# A nanobody against a SpoVG family protein

The starting design is a 124-residue nanobody directed at a bacterial SpoVG family protein. Every structure and binding effect described here is predicted by computation, not measured.

Target: MKDAIISEIQIVPIKPKDGLVGFVSFVLNGWFYLGSIGIYTRLDGNYRLTYPTKDSRNIFYPINREISDAIEKQVIIKFEEVTKPYDRHYKVDSR

Starting nanobody: DVQLVESGGGLVHPGGSLRLSCAASGRYFSLPFMGWFRQAPGKDREFVAAIRLKYGFTYYADSVQGRFTISRDNDKNSVYLQMNSLKPEDTAVYYCAARRRGSYRLPPENFQYWGRGTQVTVSS

Computed backbone of the complex, before any changes:
């Protein structure tokens, strides 16, 4: 596993609404707690993170694509561990 | 549109191995999922394995977990299914499938593109 850049990942699943399926918080590099990050599903079934905004501007967000992708990957791993959308009871019709 | 071509099927003894390949061709856009389904005679088509193009997350049916490995070519919409420790109950036509839209769940109705299938027979 590549070096983790986030830790203490906490998922709050919600009843899906307009693609939103939950929220995440985590600690970045042991320096900052970052929260209120939305987890959306796209129409194609992929996930995306939405960082908090005020007046249509992000309060914080990753400025590096590689870092953004690394964060998203780690969050998705945790999200699926928590929600188990593909657990053992999901055969052909559940996965 | 997208065309899926499977290869690598054949006859093998129990305990043997086969590797299936699926190449996507034609006019297509990024495919977020590709995977494998199978259908034995007289049975419904069932999920085997899938891989999410982004980040390479893999998903397996319980009946193949630990024995089959799905993988993909990073620069192409091609997937492979390494099937080890094959059993007679793995005998089926194996279909490659892909999707552009649908839920993040993996039921067959969420896959829009299907190959013609390749026969895998596991027999003594």
């Amino acid at each position: 596993m590549k070096d983790a850049i986030i830790s203490e990942i906490q998922i709050v699943p919600i009843k899906p609404k307009d693609g939103l399926v939950g929220f995440v918080s985590f600690v970045l590099n042991g320096w900052f707690y970052l929260g209120s990050i939305g987890i959306y599903t796209r129409l194609d079934g992929n996930y995306r993170l939405t960082y908090p905004t005020k007046d249509s501007r992000n309060i914080f967000y990753p400025i590096n694509r590689e870092i953004s992708d690394a964060i998203e990957k780690q969050v998705i791993i945790k999200f699926e561990e928590v929600t188990k959308p593909y657990d053992r009871h999901y055969k052909v019709d559940s996965r | 549109d997208v065309q899926l071509v499977e290869s690598g099927g054949g006859l093998v003894h129990p305990g043997g191995s086969l590797r299936l390949s699926c190449a996507a061709s034609g006019r297509y856009f990024s495919l977020p999922f590709m995977g494998w389904f199978r259908q034995a005679p007289g049975k419904d088509r069932e999920f085997v394995a899938a891989i999410r193009l982004k980040y390479g997350f893999t998903y397996y049916a319980d009946s193949v977990q630990g024995r089959f490995t799905i993988s993909r070519d990073n620069d192409k919409n091609s997937v492979y299914l390494q099937m080890n420790s094959l059993k007679p109950e793995d005998t089926a036509v194996y279909y490659c499938a892909a999707r552009r839209r649908g839920s993040y769940r993996l039921p067959p109705e969420n896959f829009q593109y299907w190959g013609r299938g390749t026969q895998v027979t596991v027999s003594s």

Numbering runs sequentially along each chain. The binder's CDR2 lies against a target helix: Y55 and F57 pack on K73 and I76, K54 forms a salt bridge with E72, and R52 and Y59 engage E80. In CDR1, P32 rests on the target's D44. In CDR3, G102 makes a backbone hydrogen bond with target L43, while Y104 and L106 pack near target P85 and Y86.

Each variant is made from the template, the best design so far, and compared with it. All substitutions are in the binder.

## CDR2 and the neighbouring loops

Problem: What follows from F to I at position 57 in CDR2, with Y to R at position 104 in CDR3?

Solution: This variant is expected to be a stronger binder and becomes the template. I57 keeps the hydrophobic packing on target K73, I76 and I77. R104 gives up target T41 and G45 but hydrogen-bonds to Y47 and, through the backbone, Y86. Neither substitution can be credited separately.

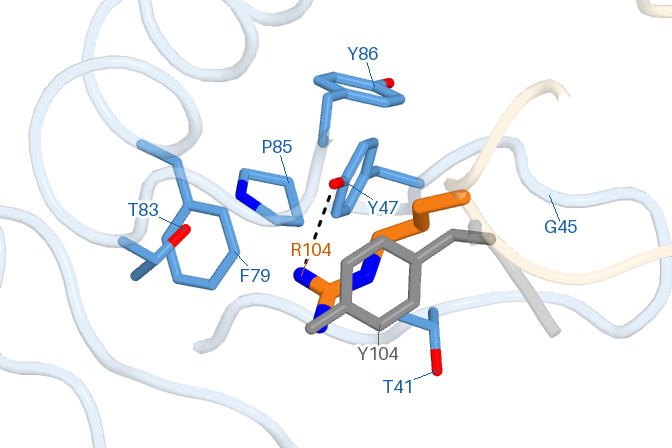
Y to R at position 104 near target Y47, P85 and Y86, with the old side chain gray, the new one orange and target residues blue. Each close-up shows one of several predicted models, with close polar atoms joined by dashes; the text follows the consensus of the predictions, so the two can differ.

Problem: How does CDR2 respond to R to L at position 52 and Y to F at position 55?

Solution: A much weaker binder is expected, with no reliable placement on the target. Leucine cannot reproduce R52's salt bridge to target E80 or its hydrogen bonds to G45 and N46. Phenylalanine lacks the hydroxyl that Y55 can offer target E72. Either loss could matter.

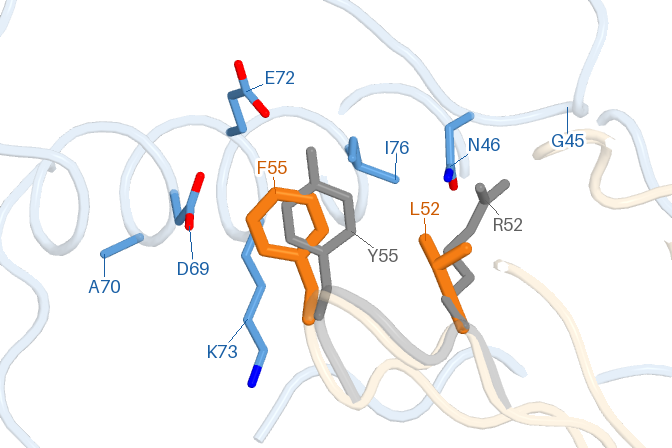
R to L at position 52 and Y to F at position 55, laid onto the template's pose near target G45, N46 and E72.

Problem: What about P to R at position 32, T to P at position 58 and R to F at position 101?

Solution: The variant is expected to bind more weakly, and its pose is uncertain. P32 rested on target D44, which R101 only grazed. T58 shared a backbone hydrogen bond with target D93, and proline, lacking an amide hydrogen, may disturb that pairing.

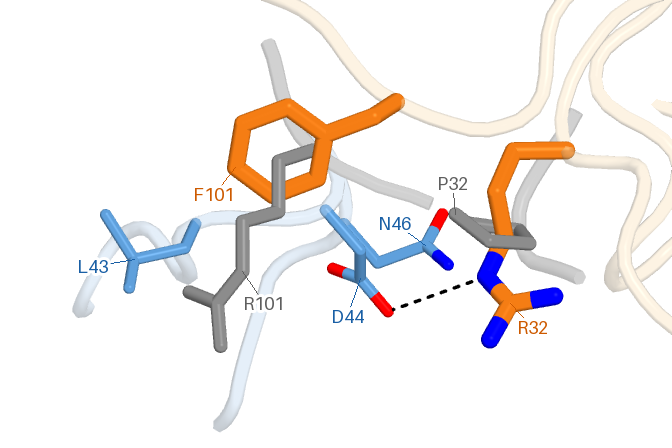
P to R at position 32 and R to F at position 101, near target L43, D44 and N46.

Problem: Suppose CDR3 takes R to K at position 99 and L to Y at position 106. What happens?

Solution: We expect a weaker binder. Position 99 hardly meets the target either way. Y106 packs on target P85 and Y86 but loses leucine's contacts with Y90. The pose moves and R104 leaves target P85, so the bulkier ring may fit poorly.

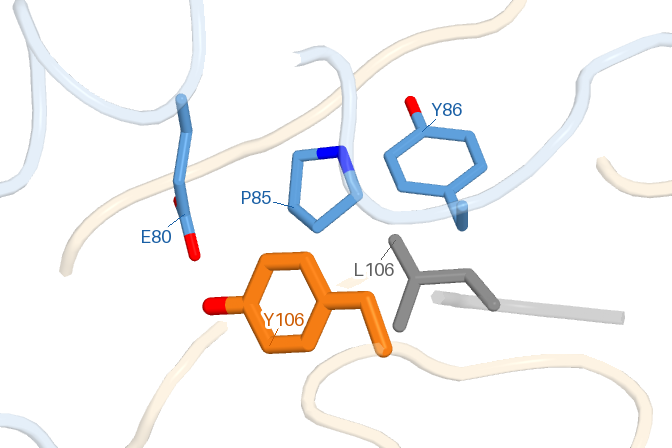
L to Y at position 106 near target P85 and Y86, with the old binder laid onto the new pose.

Problem: How does CDR2 fare with T to R at position 58 and Y to R at position 59?

Solution: Weaker binding is expected, and no dependable pose emerges. Y59 hydrogen-bonded to target E80 and Y86 and packed on Y86 and V92. Arginine might suit the glutamate but probably replaces the ring poorly. T58's backbone link to target D93 may also suffer.

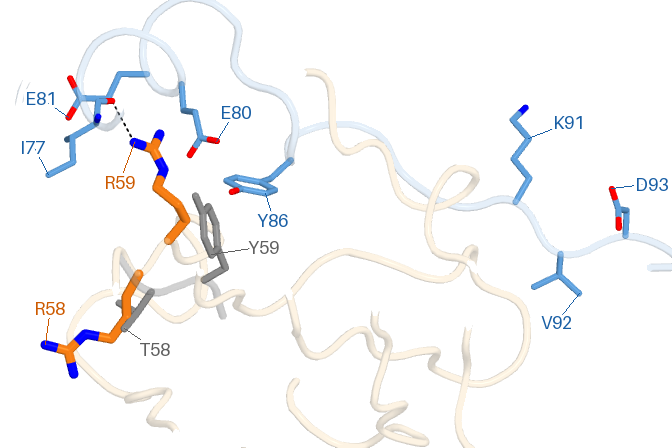
T to R at position 58 and Y to R at position 59, near target E80, Y86, V92 and D93.

Problem: What comes of R to V at position 52 in CDR2, with R to Y at position 99 in CDR3?

Solution: This is expected to be a far weaker binder, with no settled pose. R99 only brushed the target, so suspicion falls on position 52, where short, nonpolar valine cannot bond with target N46 or E80.

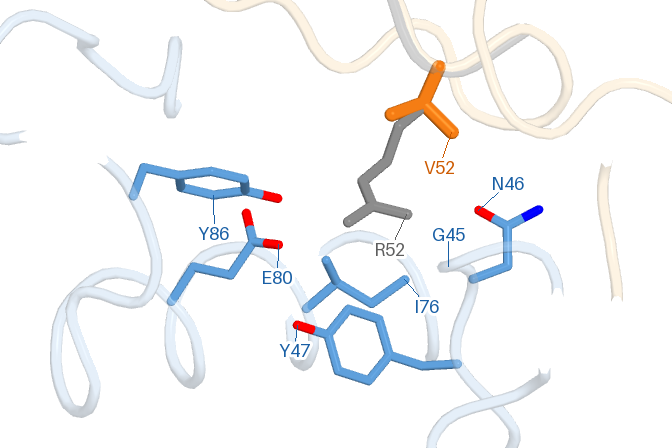
R to V at position 52, laid onto the template's pose near target G45, N46 and E80.

## Around the target's L43–D44 loop

Problem: What does P to R at position 32 in CDR1 do alone?

Solution: The expectation is a weaker binder, without a trustworthy pose. Arginine looks a natural partner for target D44, but proline packed there and may also have held CDR1 in shape.

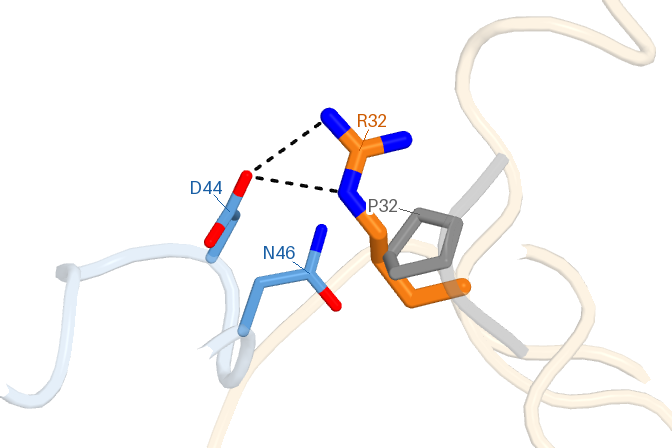
P to R at position 32, near target D44 and N46.

Problem: And P to R at position 32, combined with F to M at position 33 and G to A at position 102?

Solution: This combination is expected to bind more strongly, and all three substitutions enter the template. In a shifted pose, R32 forms a salt bridge with target D44, while M33 makes no lasting contact. A102 pairs its backbone with target D44 instead of L43 and packs on G45. Binder R101 now engages target L43 and D44, and R104 reaches E80, although packing on Y47 and Y86 is lost. R32 apparently needs one or both companion substitutions.

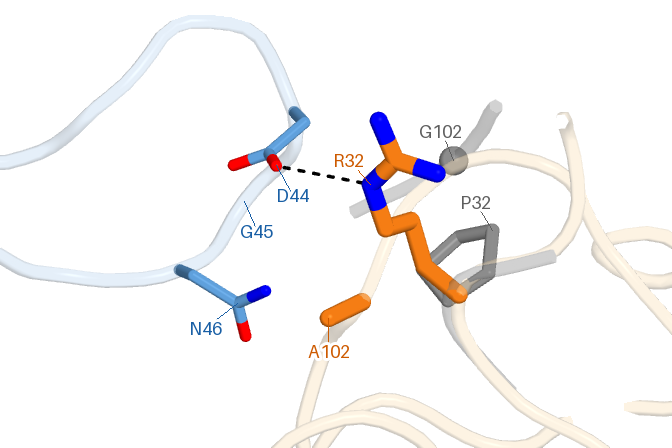
P to R at position 32 and G to A at position 102 near target D44 and G45, with the old binder laid onto the new pose.

## The target's helix and the stretch toward Y90

Problem: Does R to G at position 105 in CDR3 matter?

Solution: It is expected to give a weaker binder. R105 scarcely touched target Y90, yet the pose shifts: R104 and L106 lose contacts with that tyrosine, and R52 loses its hydrogen bond to target G45. Glycine may loosen the loop.

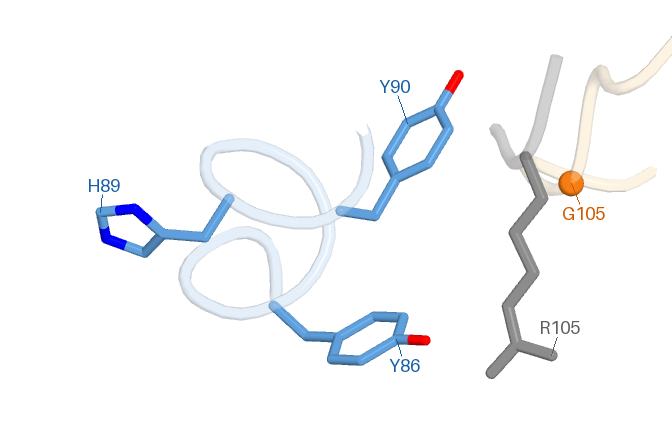
R to G at position 105, near target Y86, H89 and Y90.

Problem: What results from Y to G at position 59 and R to N at position 104?

Solution: A far weaker binder is expected, one that cannot be placed reliably. Both original residues hydrogen-bonded to and packed on target E80, and R104 also held T83. Glycine has no side chain, and asparagine probably lacks the reach.

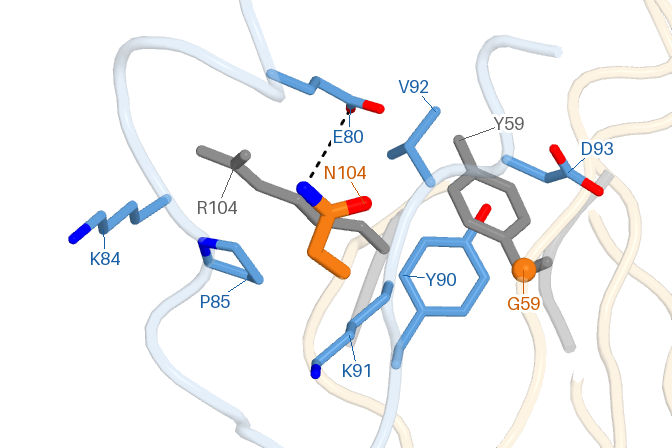
Y to G at position 59 and R to N at position 104, near target E80 and Y90.

Problem: How about G to D at position 56 in CDR2, with Q to D at position 112 in CDR3?

Solution: The variant is expected to be a stronger binder, so it is the new template. Neither position steadily contacts the target, before or after. Elsewhere, K54 gains packing on target N46, and Y55 packs on and hydrogen-bonds to D69. The effect seems indirect, and the contacts do not reveal its cause.

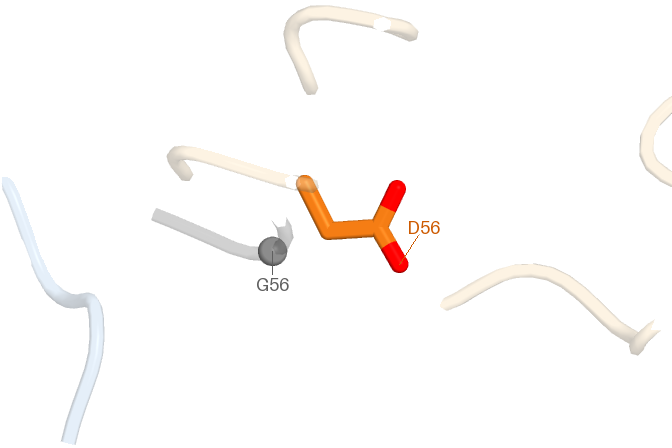
G to D at position 56, with no target residue close enough to draw.

Problem: What is the effect of R to Y at position 52 alone?

Solution: Binding is expected to be much weaker, and the pose becomes unreliable. Tyrosine can hydrogen-bond but cannot form the salt bridge to target E80. Together with leucine and valine, it suggests that this site needs arginine's charge and reach.

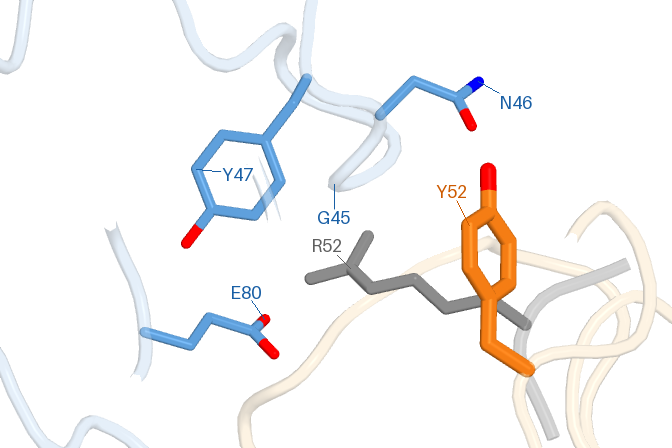
R to Y at position 52, near target G45, N46 and E80.

## Contacts across the three CDRs

Problem: What happens with R to H at position 32?

Solution: We expect weaker binding. H32 still packs on target D44, but a hydrogen bond replaces the salt bridge. The pose shifts, and R104 stops packing on target T83. In this template, a full positive charge seems preferable.

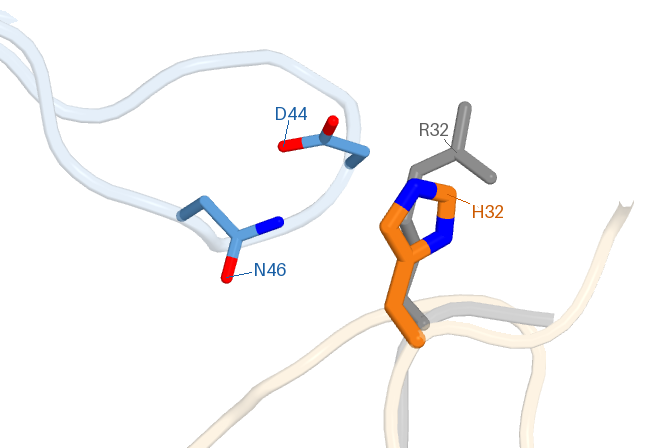
R to H at position 32, near target D44 and N46.

Problem: What follows from I to W at position 57, T to Q at position 58 and R to L at position 104?

Solution: Together they are expected to make a much weaker binder, with no credible pose. Leucine cannot supply R104's side-chain hydrogen bonds around target E80 and T83. Tryptophan may crowd target I76 and I77, and Q58 could affect the backbone link to D93. The causes cannot be separated.

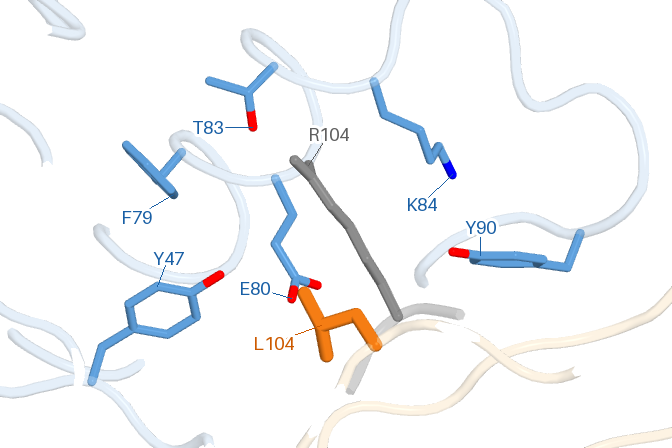
R to L at position 104, laid onto the template's pose near target E80, T83 and Y90.

Problem: How does Y to N at position 55 in CDR2 fare?

Solution: A much weaker binder is expected here, and its placement is uncertain. Y55 lay along target D69, E72, K73 and I76, hydrogen-bonding to the acidic residues. Asparagine is polar too, but probably too small to cover that helix surface.

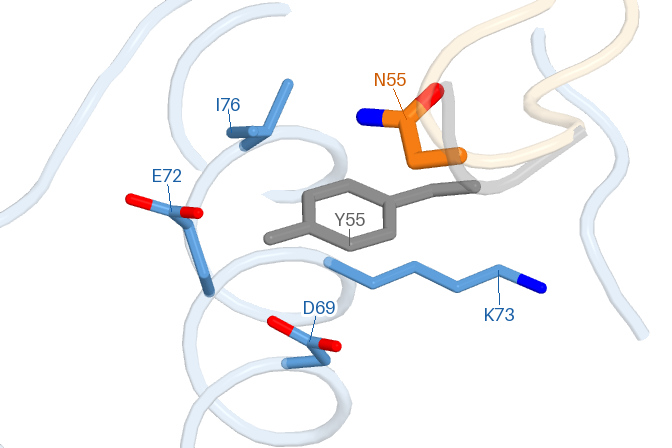
Y to N at position 55, laid onto the template's pose near target D69, E72, K73 and I76.

Problem: What does L to M at position 106 in CDR3 bring?

Solution: It is expected to yield a stronger binder and joins the template. M106 only grazes target Y90, where leucine packed, while R104 trades packing on target T83 for a salt bridge with E80. Flexible methionine may let that arginine settle better.

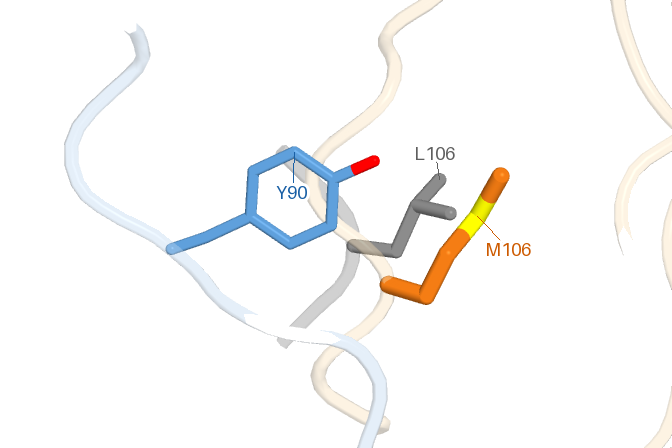
L to M at position 106, near target Y90.

Problem: What about Y to H at both positions 55 and 59 in CDR2?

Solution: The variant is expected to bind far more weakly and finds no reliable pose. Histidine keeps a ring but is shorter, so it may fall short of target D69 and E72 from position 55, and of E80 from position 59.

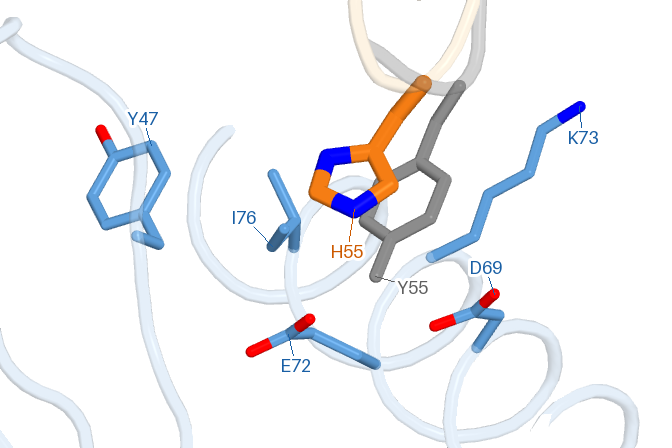
Y to H at position 55, laid onto the template's pose near target D69, E72, K73 and I76.

## The whole interface

The best design carries R32, M33, D56, I57, A102, R104, M106 and D112. It is expected to be a far stronger binder than the start, and its interface is predicted with confidence.

Final nanobody: DVQLVESGGGLVHPGGSLRLSCAASGRYFSLRMMGWFRQAPGKDREFVAAIRLKYDITYYADSVQGRFTISRDNDKNSVYLQMNSLKPEDTAVYYCAARRRASRRMPPENFDYWGRGTQVTVSS

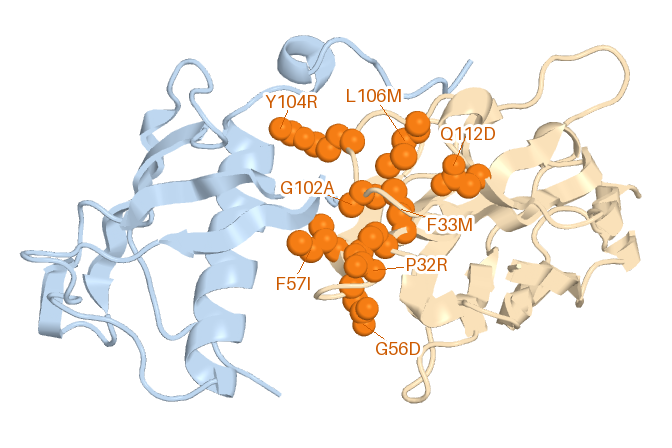
The final complex, with the target pale blue, the binder pale orange and side chains that differ from the start as orange spheres.

The predictions favor long, positive side chains facing the target's acidic residues: R52 and R104 at E80, K54 at E72, and R32 at D44, the last only in the company of M33 and A102. They favor tyrosines that both pack and hydrogen-bond, Y55 along the target helix and Y59 at E80. Hydrophobic I57 covers target I76 and I77, while R101 and A102 hold the backbone of the L43–D44 loop.

They argue against uncharged residues at binder position 52, smaller ones at 55 and glycine at 105. Replacing T58, Y59 or R104 also looks unfavorable, although those replacements were only tested in combinations.